# Reading a Binder's Interface, Edit by Edit

The target is a putative nucleotidyltransferase from Bacteria.

Target sequence: MLSKKLQGEIVNRIVDAIHPLKIILFGSYAYGNPAPDSDIDLVVVTETALPKRQTSVALWNLLGSIPLPKDIIVASREEFDFYSQEAGSVMRTANEKGVVIYAR

Starting binder: QPPPRYRRFRIGGEPLRLRVPRTLELRRRDPLDDEYLVSVVDVASGRQYLIAFDRRGRPLFAIDRANRELPATRIR

Predicted starting complex, target first:
């Protein structure tokens, strides 16, 4: 499990920066057996489409104090709704097995 | 517990052994984006990089913590 303190810090930084609709934790920390050095995997769902590269870089910089591999996926609500139905997609895996750590 | 995943890349001309997220292969096949970015960690130094990949899984470039763009290529 990701610690409550670290999870809250991640949520607060992302929410303060881009005001997402939802943040979903997936991968080892959500449904695996995480080790202290496991990668952090997030889906950040936004109300409208944002510039993907610029947003991903900004979020990566916000989490720079966490020296772990990370996969931070930014998707609009429309993209999340569509791809969460696609077999084999990361969105579907996150929707089915992930943990919603923030929603508004 | 699956082991950490490692990949070798040349970043800024330097060959590095990087810890990569387990989702790396899933992102390559995922239809969401034409380009995907993942954060990796150099095993030797602990330095972090962000690597951009195209949909075929080829590295396009890396970004270091000073936000400097660096050339990136896969080593075999």
């Amino acid at each position: 499990m990701l610690s409550k303190k670290l999870q809250g810090e991640i949520v607060n930084r992302i929410v303060d920066a881009i005001h997402p609709l939802k943040i979903i934790l997936f991968g080892s920390y959500a449904y695996g057996n995480p080790a202290p050095d496991s990668d952090i995997d997030l889906v950040v769902v936004t109300e409208t489409a944002l510039p993907k590269r610029q947003t991903s870089v900004a979020l990566w910089n916000l989490l720079g104090s966490i020296p772990l591999p990370k996969d931070i996926i930014v998707a609009s609500r429309e993209e999340f709704d569509f791809y969460s139905q696609e077999a084999g997609s990361v969105m579907r895996t996150a929707n089915e097995k992930g943990v919603v750590i923030y929603a508004r | 517990q699956p082991p950490p995943r490692y990949r070798r890349f040349r970043i800024g001309g330097e060959p590095l052994r990087l810890r990569v997220p387990r989702t790396l292969e899933l992102r390559r096949r995922d239809p969401l984006d034409d380009e995907y970015l993942v954060s990796v960690v150099d095993v030797a130094s602990g330095r972090q990089y962000l690597i951009a990949f195209d949909r075929r899984g080829r590295p396009l470039f890396a970004i270091d913590r000073a936000n400097r763009e660096l050339p990136a290529t896969r080593i075999r």

Structures and outcomes alike are computed, not measured: these are a model's predictions of binding, and whether any of these designs really binds is unknown.

## Around the target's Lys70 and Asp71

Would the Gln48→Tyr variant hurt the binder's grip on the target?

Prediction: Yes, it would weaken binding, and by a wide margin, so the starting design remains the current lead. Gln48 sits in the binder's strand 4, where its side chain hydrogen-bonds to the target's Lys70 and to the backbone of Gly64. Tyr48 gives up both, leaning instead on the target's Pro67 and Leu68 and hydrogen-bonding to their backbone. The likely reason is that a bulky aromatic can't stand in for a smaller polar side chain here.

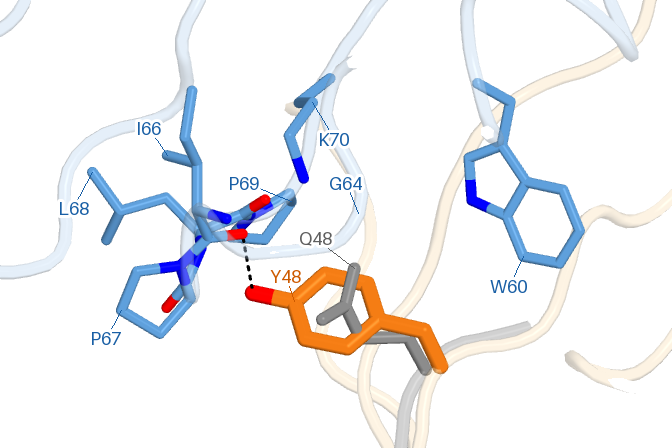
Gln48→Tyr, with the old side chain in gray, the new one in orange and target residues including Gly64, Pro67, Leu68 and Lys70 in blue. Dashes in these pictures mark polar contacts in a single prediction; the discussion ignores those that don't recur across predictions.

Is it true, as my colleague thinks, that the Thr23→His plus Val38→Arg variant binds the target more poorly than the current lead? I would value your opinion.

Prediction: Yes, your colleague is right, and the predicted drop is large; the lead doesn't change. Thr23, in helix 1, hydrogen-bonds to the target's Asp71 and nestles against Phe26, Asp41 and Asp71. His23 keeps only the hydrogen bond. Val38, in strand 3, just grazes the target's Lys70 and Asp71, while Arg38 forms a salt bridge with Asp71. Elsewhere, the binder's Arg19 and Pro21 come away from the target's Pro69. The new charge pair apparently doesn't repay these losses, though the two edits can't be told apart.

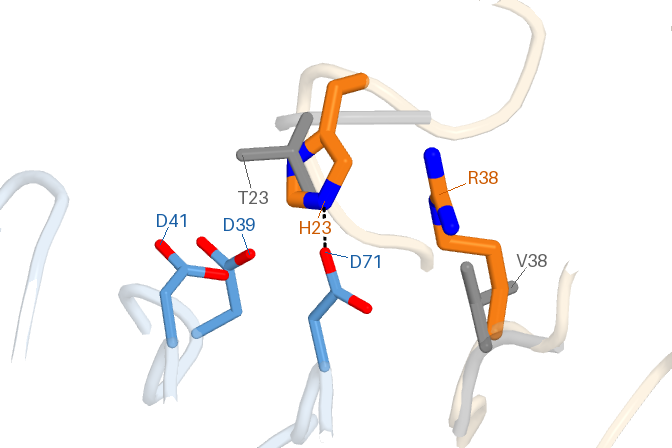
Thr23→His and Val38→Arg near the target's Asp39, Asp41 and Asp71, with the old binder laid onto the new pose.

## Position 19, helix 1 and the loop after it

Is binding to the target diminished in the Arg19→Leu plus Leu32→Pro variant?

Prediction: Yes, diminished, and the lead stands. Arg19, in strand 2, makes a salt bridge with the target's Asp37, hydrogen-bonds to its backbone and rests on Pro69. Leu19 still touches both residues but has no polar group to offer. Leu32, in the loop after helix 1, sits against the target's Glu79 and Tyr83; Pro32 has no lasting contact. The binder's Asp30 also loses its hold on the target's Val90. Lost contact at both positions is a reasonable explanation, with the shares unknown.

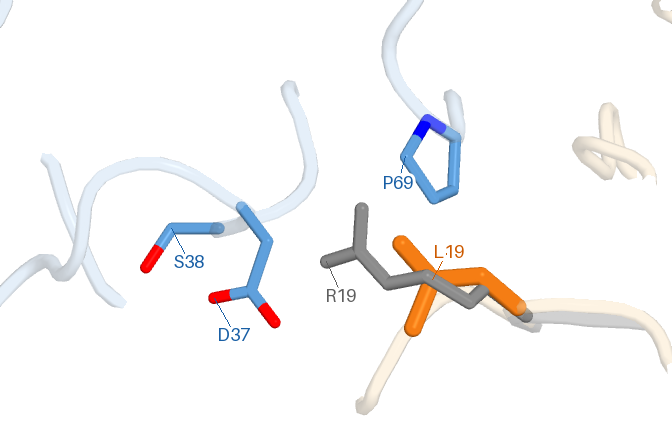
Arg19→Leu beside the target's Asp37, Ser38 and Pro69.

Is the Leu26→Gln variant predicted to strengthen or weaken binding to the target?

Prediction: Neither; predicted binding stays about the same, and Leu26 stays in the lead. In helix 1, Leu26 only brushes the target's Val90. Gln26 settles against Val90 and hydrogen-bonds to Thr93 and to the backbone of Gly88 and Ser89. Meanwhile, the binder's Arg22 drops its hydrogen bond to the target's Ser28. The contacts don't explain why so many additions bring no predicted gain.

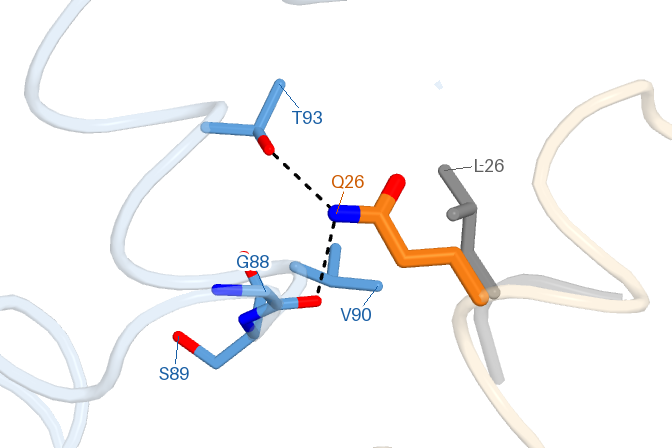
Leu26→Gln beside the target's Gly88, Ser89, Val90 and Thr93.

What's the effect of Pro31→Ala plus Arg56→Asp on binding to the target?

Prediction: Negative. The lead is kept. Pro31, in the loop after helix 1, rests on the target's Tyr83, which the smaller Ala31 hardly meets. Position 56, in another loop, has no lasting contact with either side chain. Further off, the binder's Thr23 loses its packing on the target's Asp41 and Asp71, while Asp30 gains a hydrogen bond to the backbone of Met91. Ala31's smaller size may account for part of the predicted loss, but the charge reversal at 56 can't be ruled out.

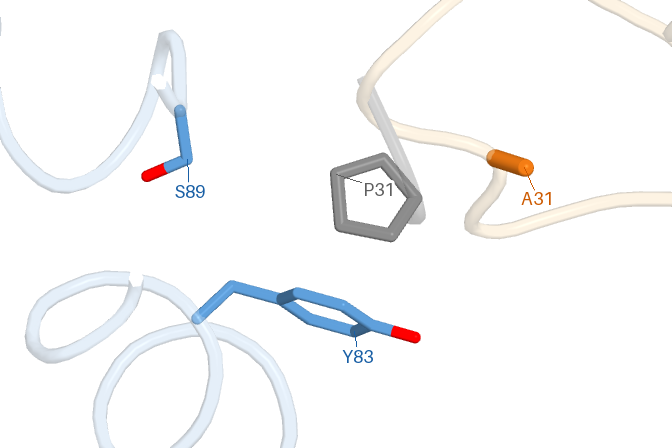
Pro31→Ala beside the target's Tyr83 and Ser89.

## The Arg53 and Trp60 side, and the Asp37 corner

Any binding penalty from Glu35→Lys plus Arg65→Asn?

Prediction: Yes, a penalty, and a large one, so neither edit is kept. Glu35, in strand 3, forms a salt bridge with the target's Arg53; Lys35 has no steady partner. Arg65, in a loop, hydrogen-bonds to the target's Asn61 and to the backbone of Trp60, and packs against Trp60 and Gly64. Asn65 merely skims Trp60. The binder's Glu69 does pick up a salt bridge with Arg53. Lys35 probably adds repulsion, since it places positive charge near Arg53, but the joint result doesn't divide the blame.

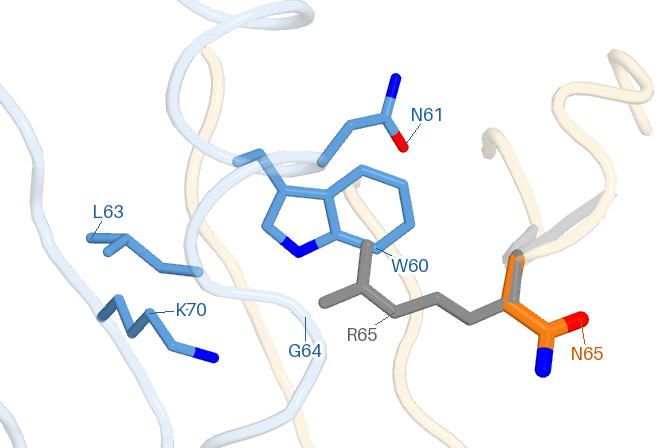
Arg65→Asn among the target's Trp60, Asn61, Leu63, Gly64 and Lys70.

Would the Arg19→Gly plus Arg22→Leu variant hurt the binder's grip on the target?

Prediction: Yes, it would weaken binding substantially, and the lead is unchanged. Arg19 brings its salt bridge and hydrogen bond to the target's Asp37, plus packing on Pro69; Gly19, with no side chain, scarcely meets Pro69. In the neighboring loop, Arg22 hydrogen-bonds to the target's Ser28 through its side chain and to Asp39 through its backbone. Leu22 only grazes Asp39. The likely reason is that both positions all but let go of the target at once.

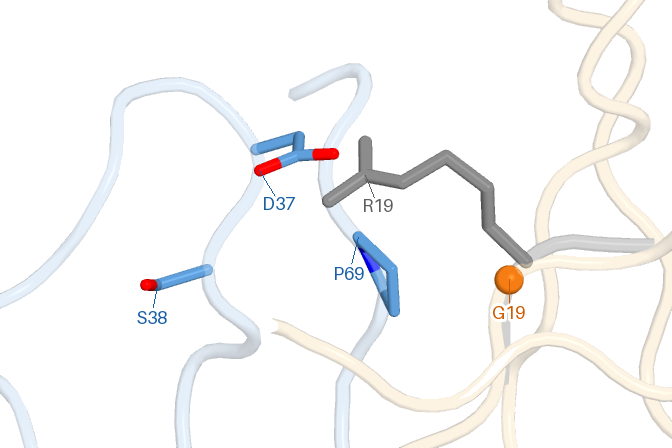
Arg19→Gly beside the target's Asp37, Ser38 and Pro69.

## The loop near the target's Tyr83

Is it true, as my colleague thinks, that the Leu32→Met variant binds the target more poorly than the current lead? I would value your opinion.

Prediction: No, it is predicted to bind more strongly, and Met32 is carried forward in a new lead. Leu32 lies against the target's Glu79 and Tyr83. Met32 keeps both and adds Ala75 and Met91, while the binder's Pro31 gains contact with the target's Ser89. This edit came alone, so the predicted gain belongs to it. A longer, flexible, nonpolar side chain probably suits this patch by covering more of it.

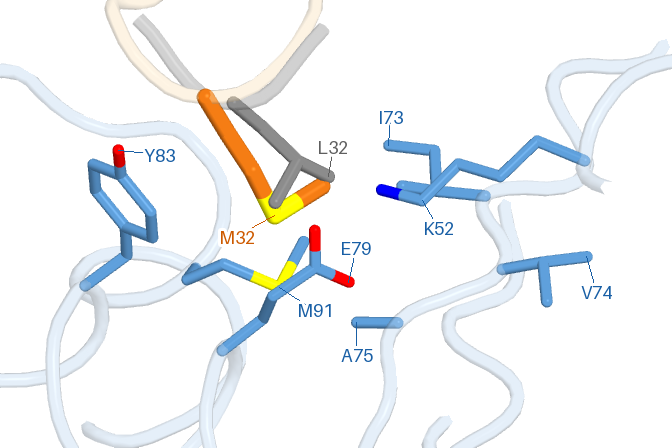
Leu32→Met among target residues including Ala75, Glu79, Tyr83 and Met91.

Is binding to the target diminished in the Arg19→His plus Asp64→Leu variant?

Prediction: Yes, diminished, and the Met32 lead stays. Arg19 here hydrogen-bonds to the backbone of the target's Asp37 and rests on Pro69; His19 does the same and packs on Asp37 too. Position 64, in strand 5, only skims the target's Trp60 before and after. The losses fall nearby: the binder's Arg65 no longer packs on Trp60, and Asn67 loses its hydrogen bond to the target's Asn61. That hints at trouble from position 64, but the paired edits leave it unproven.

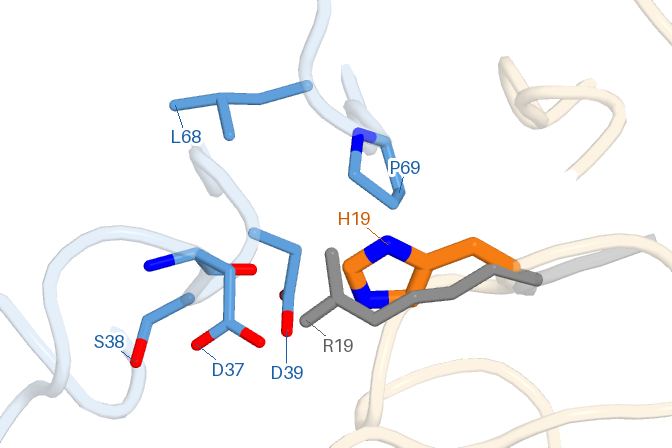
Arg19→His beside the target's Asp37, Ser38, Asp39, Leu68 and Pro69.

## The middle strands and the N-terminal loop

Is the Leu37→Phe plus Tyr49→Met variant predicted to strengthen or weaken binding to the target?

Prediction: Predicted to weaken it, so the lead holds. Leu37, in strand 3, lightly touches the target's Arg53, Val57 and Asp71, whereas Phe37 packs on Arg53 and Ser56. Position 49, in strand 4, barely reaches the target's Trp60 as Tyr or as Met. The binder's Arg65 loses its hydrogen bond to the backbone of Trp60, and Asn67 loses the one to Asn61. These polar losses may outweigh what the larger Phe37 gains.

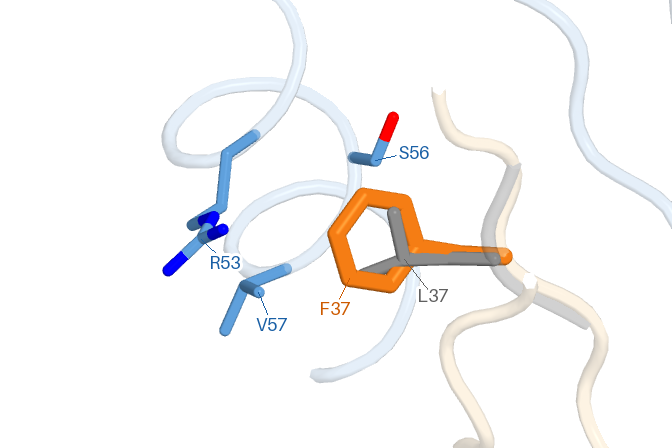
Leu37→Phe beside the target's Arg53, Ser56 and Val57.

What's the effect of Pro4→Ala on binding to the target?

Prediction: Neutral. Pro4 remains in the lead. It sits in the N-terminal loop and makes only slight contact with the target's Asp37; Ala4 makes no lasting contact at all. With so little contact at stake, a small predicted effect is unsurprising.

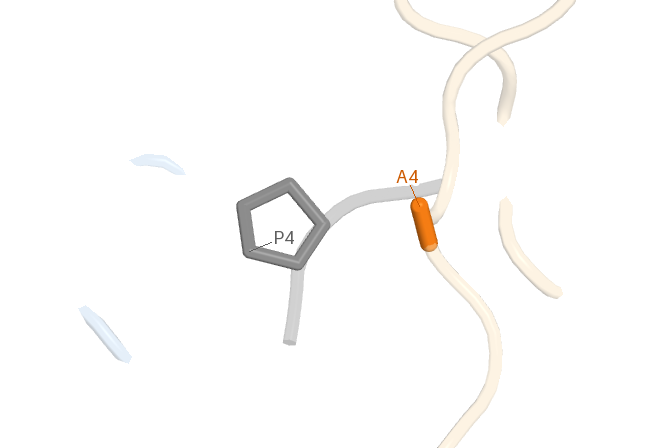
Pro4→Ala, with the old binder laid onto the new pose and no target residue close enough to be drawn.

Any binding penalty from Val20→Ile plus Ile63→Val?

Prediction: None, and no bonus either; the lead is retained. Val20, in a loop, skims the target's Pro69, and Ile20 loses even that. Ile63, in strand 5, lightly touches the target's Val57 and Trp60, while Val63 packs on Val57. The binder's Gln48 gains a hydrogen bond to the backbone of Pro67, but Arg19 loses its contacts with Asp37 and Pro69. Gains and losses may simply offset each other.

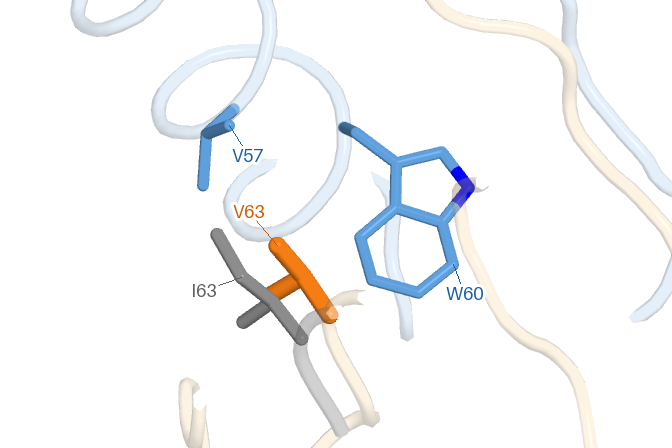
Ile63→Val beside the target's Val57 and Trp60.

Would the Arg19→Tyr plus Ser39→Trp variant hurt the binder's grip on the target?

Prediction: Yes, it would weaken binding by a wide margin, and neither edit is kept. Tyr19 just grazes the target's Asp37, without Arg19's hydrogen bond or its packing on Pro69. Ser39, in strand 3, hydrogen-bonds to the target's Trp60 and pairs backbone to backbone with Lys70. Trp39 loses those bonds, though it packs on the target's Leu59, Trp60, Leu63 and Lys70. The binder's Pro21 also leaves Pro69 and Lys70. Trp39's bulk probably disrupts a close fit, but Tyr19 may share the blame.

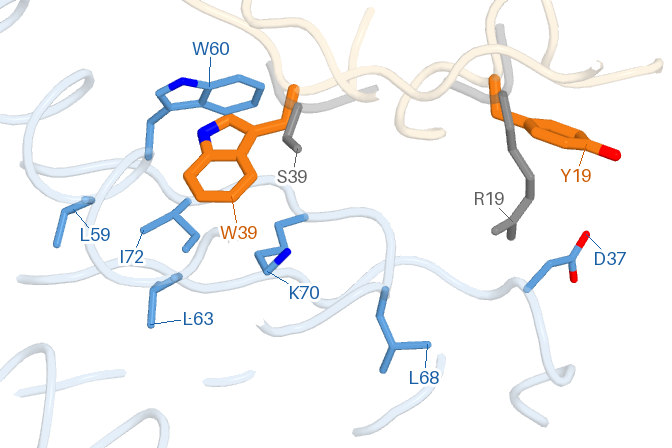
Arg19→Tyr and Ser39→Trp among target residues including Asp37, Leu59, Trp60, Leu63 and Lys70.

Is it true, as my colleague thinks, that the Pro3→Gly plus Ile63→Leu variant binds the target more poorly than the current lead? I would value your opinion.

Prediction: No, it is predicted to bind more strongly, and Gly3 and Leu63 join Met32 in the lead. Position 3, in the N-terminal loop, has no steady contact before or after. Ile63 barely meets the target's Val57 and Trp60; Leu63 packs on Val57. Val63 made that contact too, without a predicted gain, so the contact alone doesn't explain this result. The two edits share the credit.

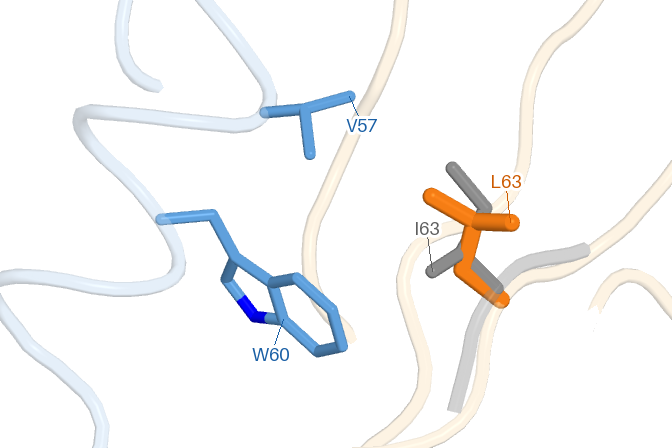
Ile63→Leu beside the target's Val57 and Trp60.

## Positions 32, 65 and 22

Is binding to the target diminished in the Met32→Pro plus Arg65→Gln variant?

Prediction: Yes, diminished, and Met32 and Arg65 stay. Met32 spans the target's Ala75, Glu79, Tyr83 and Met91, but Pro32 keeps only Tyr83. Arg65 packs on the target's Trp60 and hydrogen-bonds to its backbone; Gln65 keeps the packing and bonds to the backbone of Gly64 instead. Pro32's smaller reach is the clearer loss, although the pairing leaves each edit's share open.

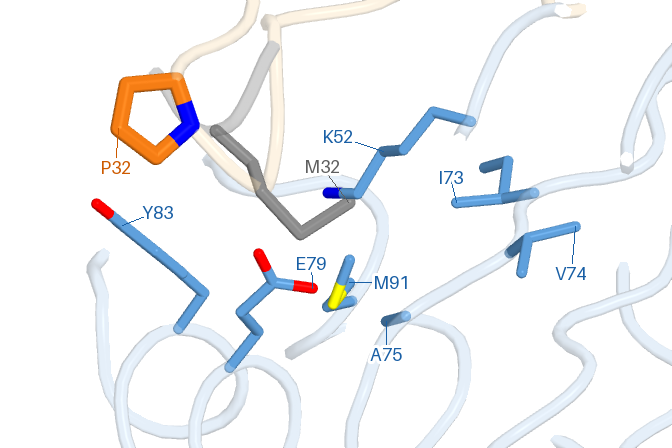
Met32→Pro among target residues including Ala75, Glu79, Tyr83 and Met91.

Is the Arg19→Met plus Arg22→Tyr variant predicted to strengthen or weaken binding to the target?

Prediction: Predicted to strengthen it, so Met19 and Tyr22 enter the lead. Met19 gives up Arg19's hydrogen bond to the backbone of the target's Asp37 but packs on Asp37 and Pro69. Arg22 has a salt bridge with the target's Asp39; Tyr22 trades it for packing on Gly27 and Asp41 and a hydrogen bond to Tyr31, keeping the backbone bond to Asp39. The binder's Pro2 now also meets Gly27, Ser28 and Tyr31. Tyr22's mix of aromatic surface and polar group may repay the lost charge, but the edits share the credit.

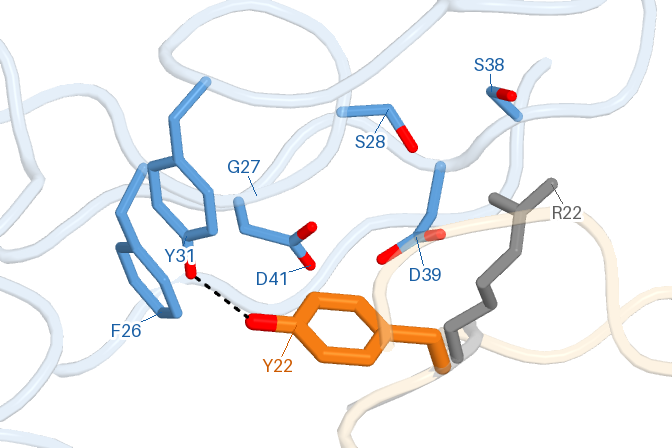
Arg22→Tyr among target residues including Gly27, Tyr31, Asp39 and Asp41.

What's the effect of Met32→Leu plus Asp64→Leu on binding to the target?

Prediction: Negative, and strongly so; the lead is untouched. Leu32 still packs on the target's Glu79, Tyr83 and Met91, and adds Lys52, but loses Ala75. Leu64, like Asp64, only skims Trp60. The binder's Asp30 stops packing on the target's Val90, and Pro31 leaves Ser89. Losing Met32 fits the earlier single edit, yet the size of the predicted drop may owe something to position 64.

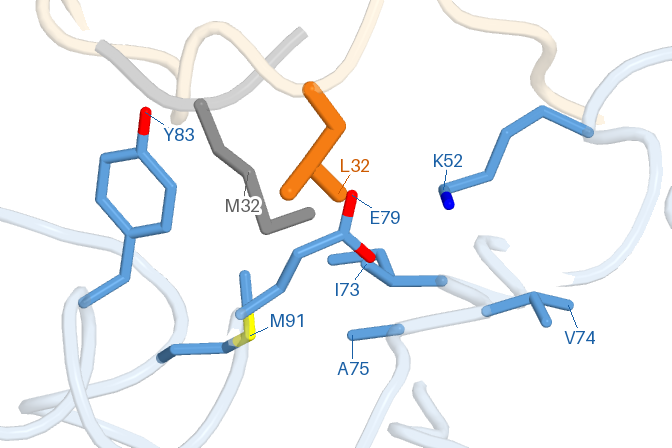
Met32→Leu among target residues including Lys52, Ala75, Glu79, Tyr83 and Met91.

## Strands 3 and 4, and the loop at 22

Any binding penalty from Val38→Lys plus Leu50→Val?

Prediction: Yes, a penalty, and a large one, so both edits are dropped. Lys38 gains a salt bridge with the target's Asp71, which Val38 only grazes. Leu50, in strand 4, packs on the target's Val57 and Trp60; the smaller Val50 reaches only Trp60. At the N-terminus, the binder's Pro2 leaves Gly27 and Tyr31, and Gly3 loses its backbone hydrogen bond to Ser28. Reduced nonpolar contact may outweigh the added charge pair, though the edits aren't separated.

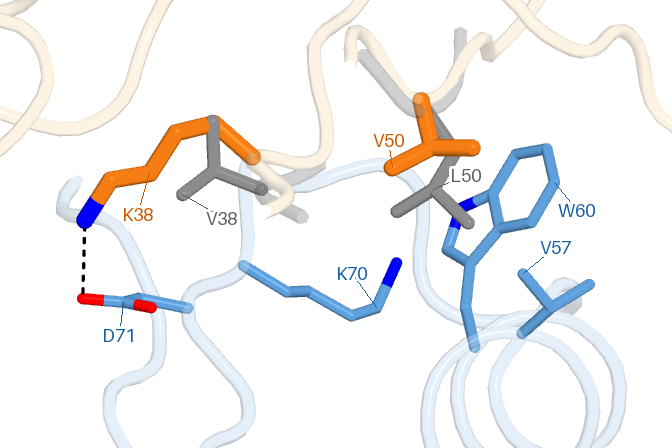
Val38→Lys and Leu50→Val beside the target's Val57, Trp60, Lys70 and Asp71.

Would the Tyr22→Arg plus Glu35→Pro variant hurt the binder's grip on the target?

Prediction: Yes, it would weaken binding, and the lead keeps Tyr22 and Glu35. Arg22 retains the backbone hydrogen bond to the target's Asp39 but loses Tyr22's contacts with Gly27, Tyr31 and Asp41. Pro2 comes away from the target as well. Pro35 has no charge to offer the target's Arg53, so that salt bridge goes. The binder's Thr23 regains contact with Asp41, evidently not enough to compensate.

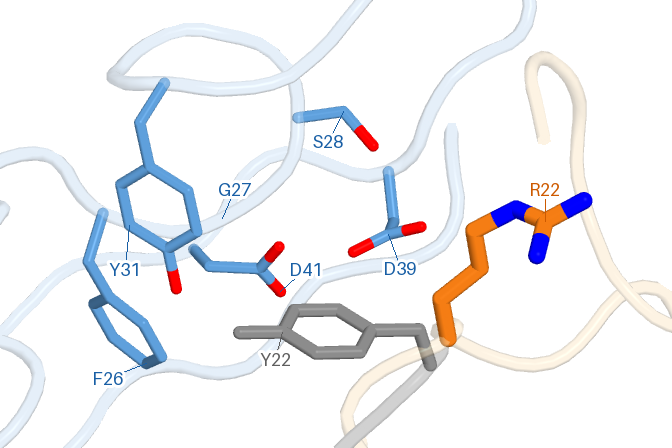
Tyr22→Arg among target residues including Gly27, Ser28, Tyr31, Asp39 and Asp41.

## The final design

The last lead is the best overall, predicted to bind far better than the start. It carries Pro3→Gly, Arg19→Met, Arg22→Tyr, Leu32→Met and Ile63→Leu.

Final binder: QPGPRYRRFRIGGEPLRLMVPYTLELRRRDPMDDEYLVSVVDVASGRQYLIAFDRRGRPLFALDRANRELPATRIR

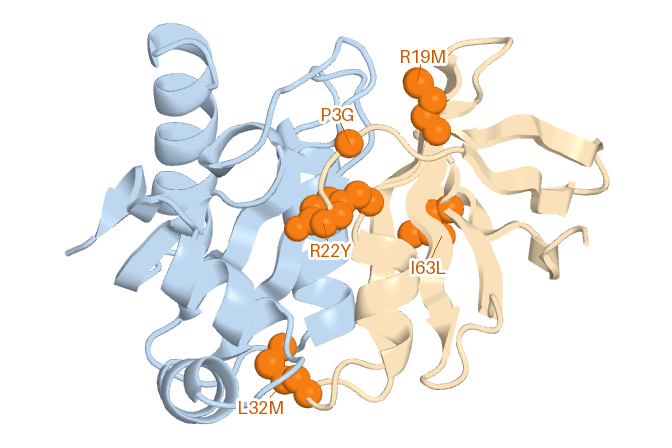
The whole final complex, with the target in pale blue, the binder in pale orange and the side chains that differ from the start as orange spheres.

## What this target wants from a binder

The predictions favor a long, flexible, nonpolar side chain at position 32, against the target's Ala75, Glu79, Tyr83 and Met91. Met beats Leu there as a single edit, and both variants with Pro lose. Position 48 wants a polar side chain that can reach Lys70 and the backbone of Gly64; Tyr alone is costly.

The remaining lessons are less certain, because the edits came in groups. Tyr at 22 and Met at 19 do well together near the target's Asp37, Asp39 and Tyr31. Leu, Gly, His and Tyr at 19 all appear in weaker variants, so packing there doesn't guarantee a gain. Leu at 63 appears in a winning pair, while Val looks neutral.

The predictions also favor keeping Glu35 opposite the target's Arg53, Arg65 by Trp60, small Ser39 by Trp60 and Lys70, and Leu50 against Val57 and Trp60. Every variant that changes one of these loses, always with a second edit present.

Be wary of adding positive charge at 38: Arg and Lys each gain a salt bridge with Asp71, yet both variants fall far behind. Leu at 64 also appears only in losing pairs. Positions 4 and 26 look tolerant of the single edits tried. Above all, a new contact is worth having only if it doesn't cost the binder its existing ones.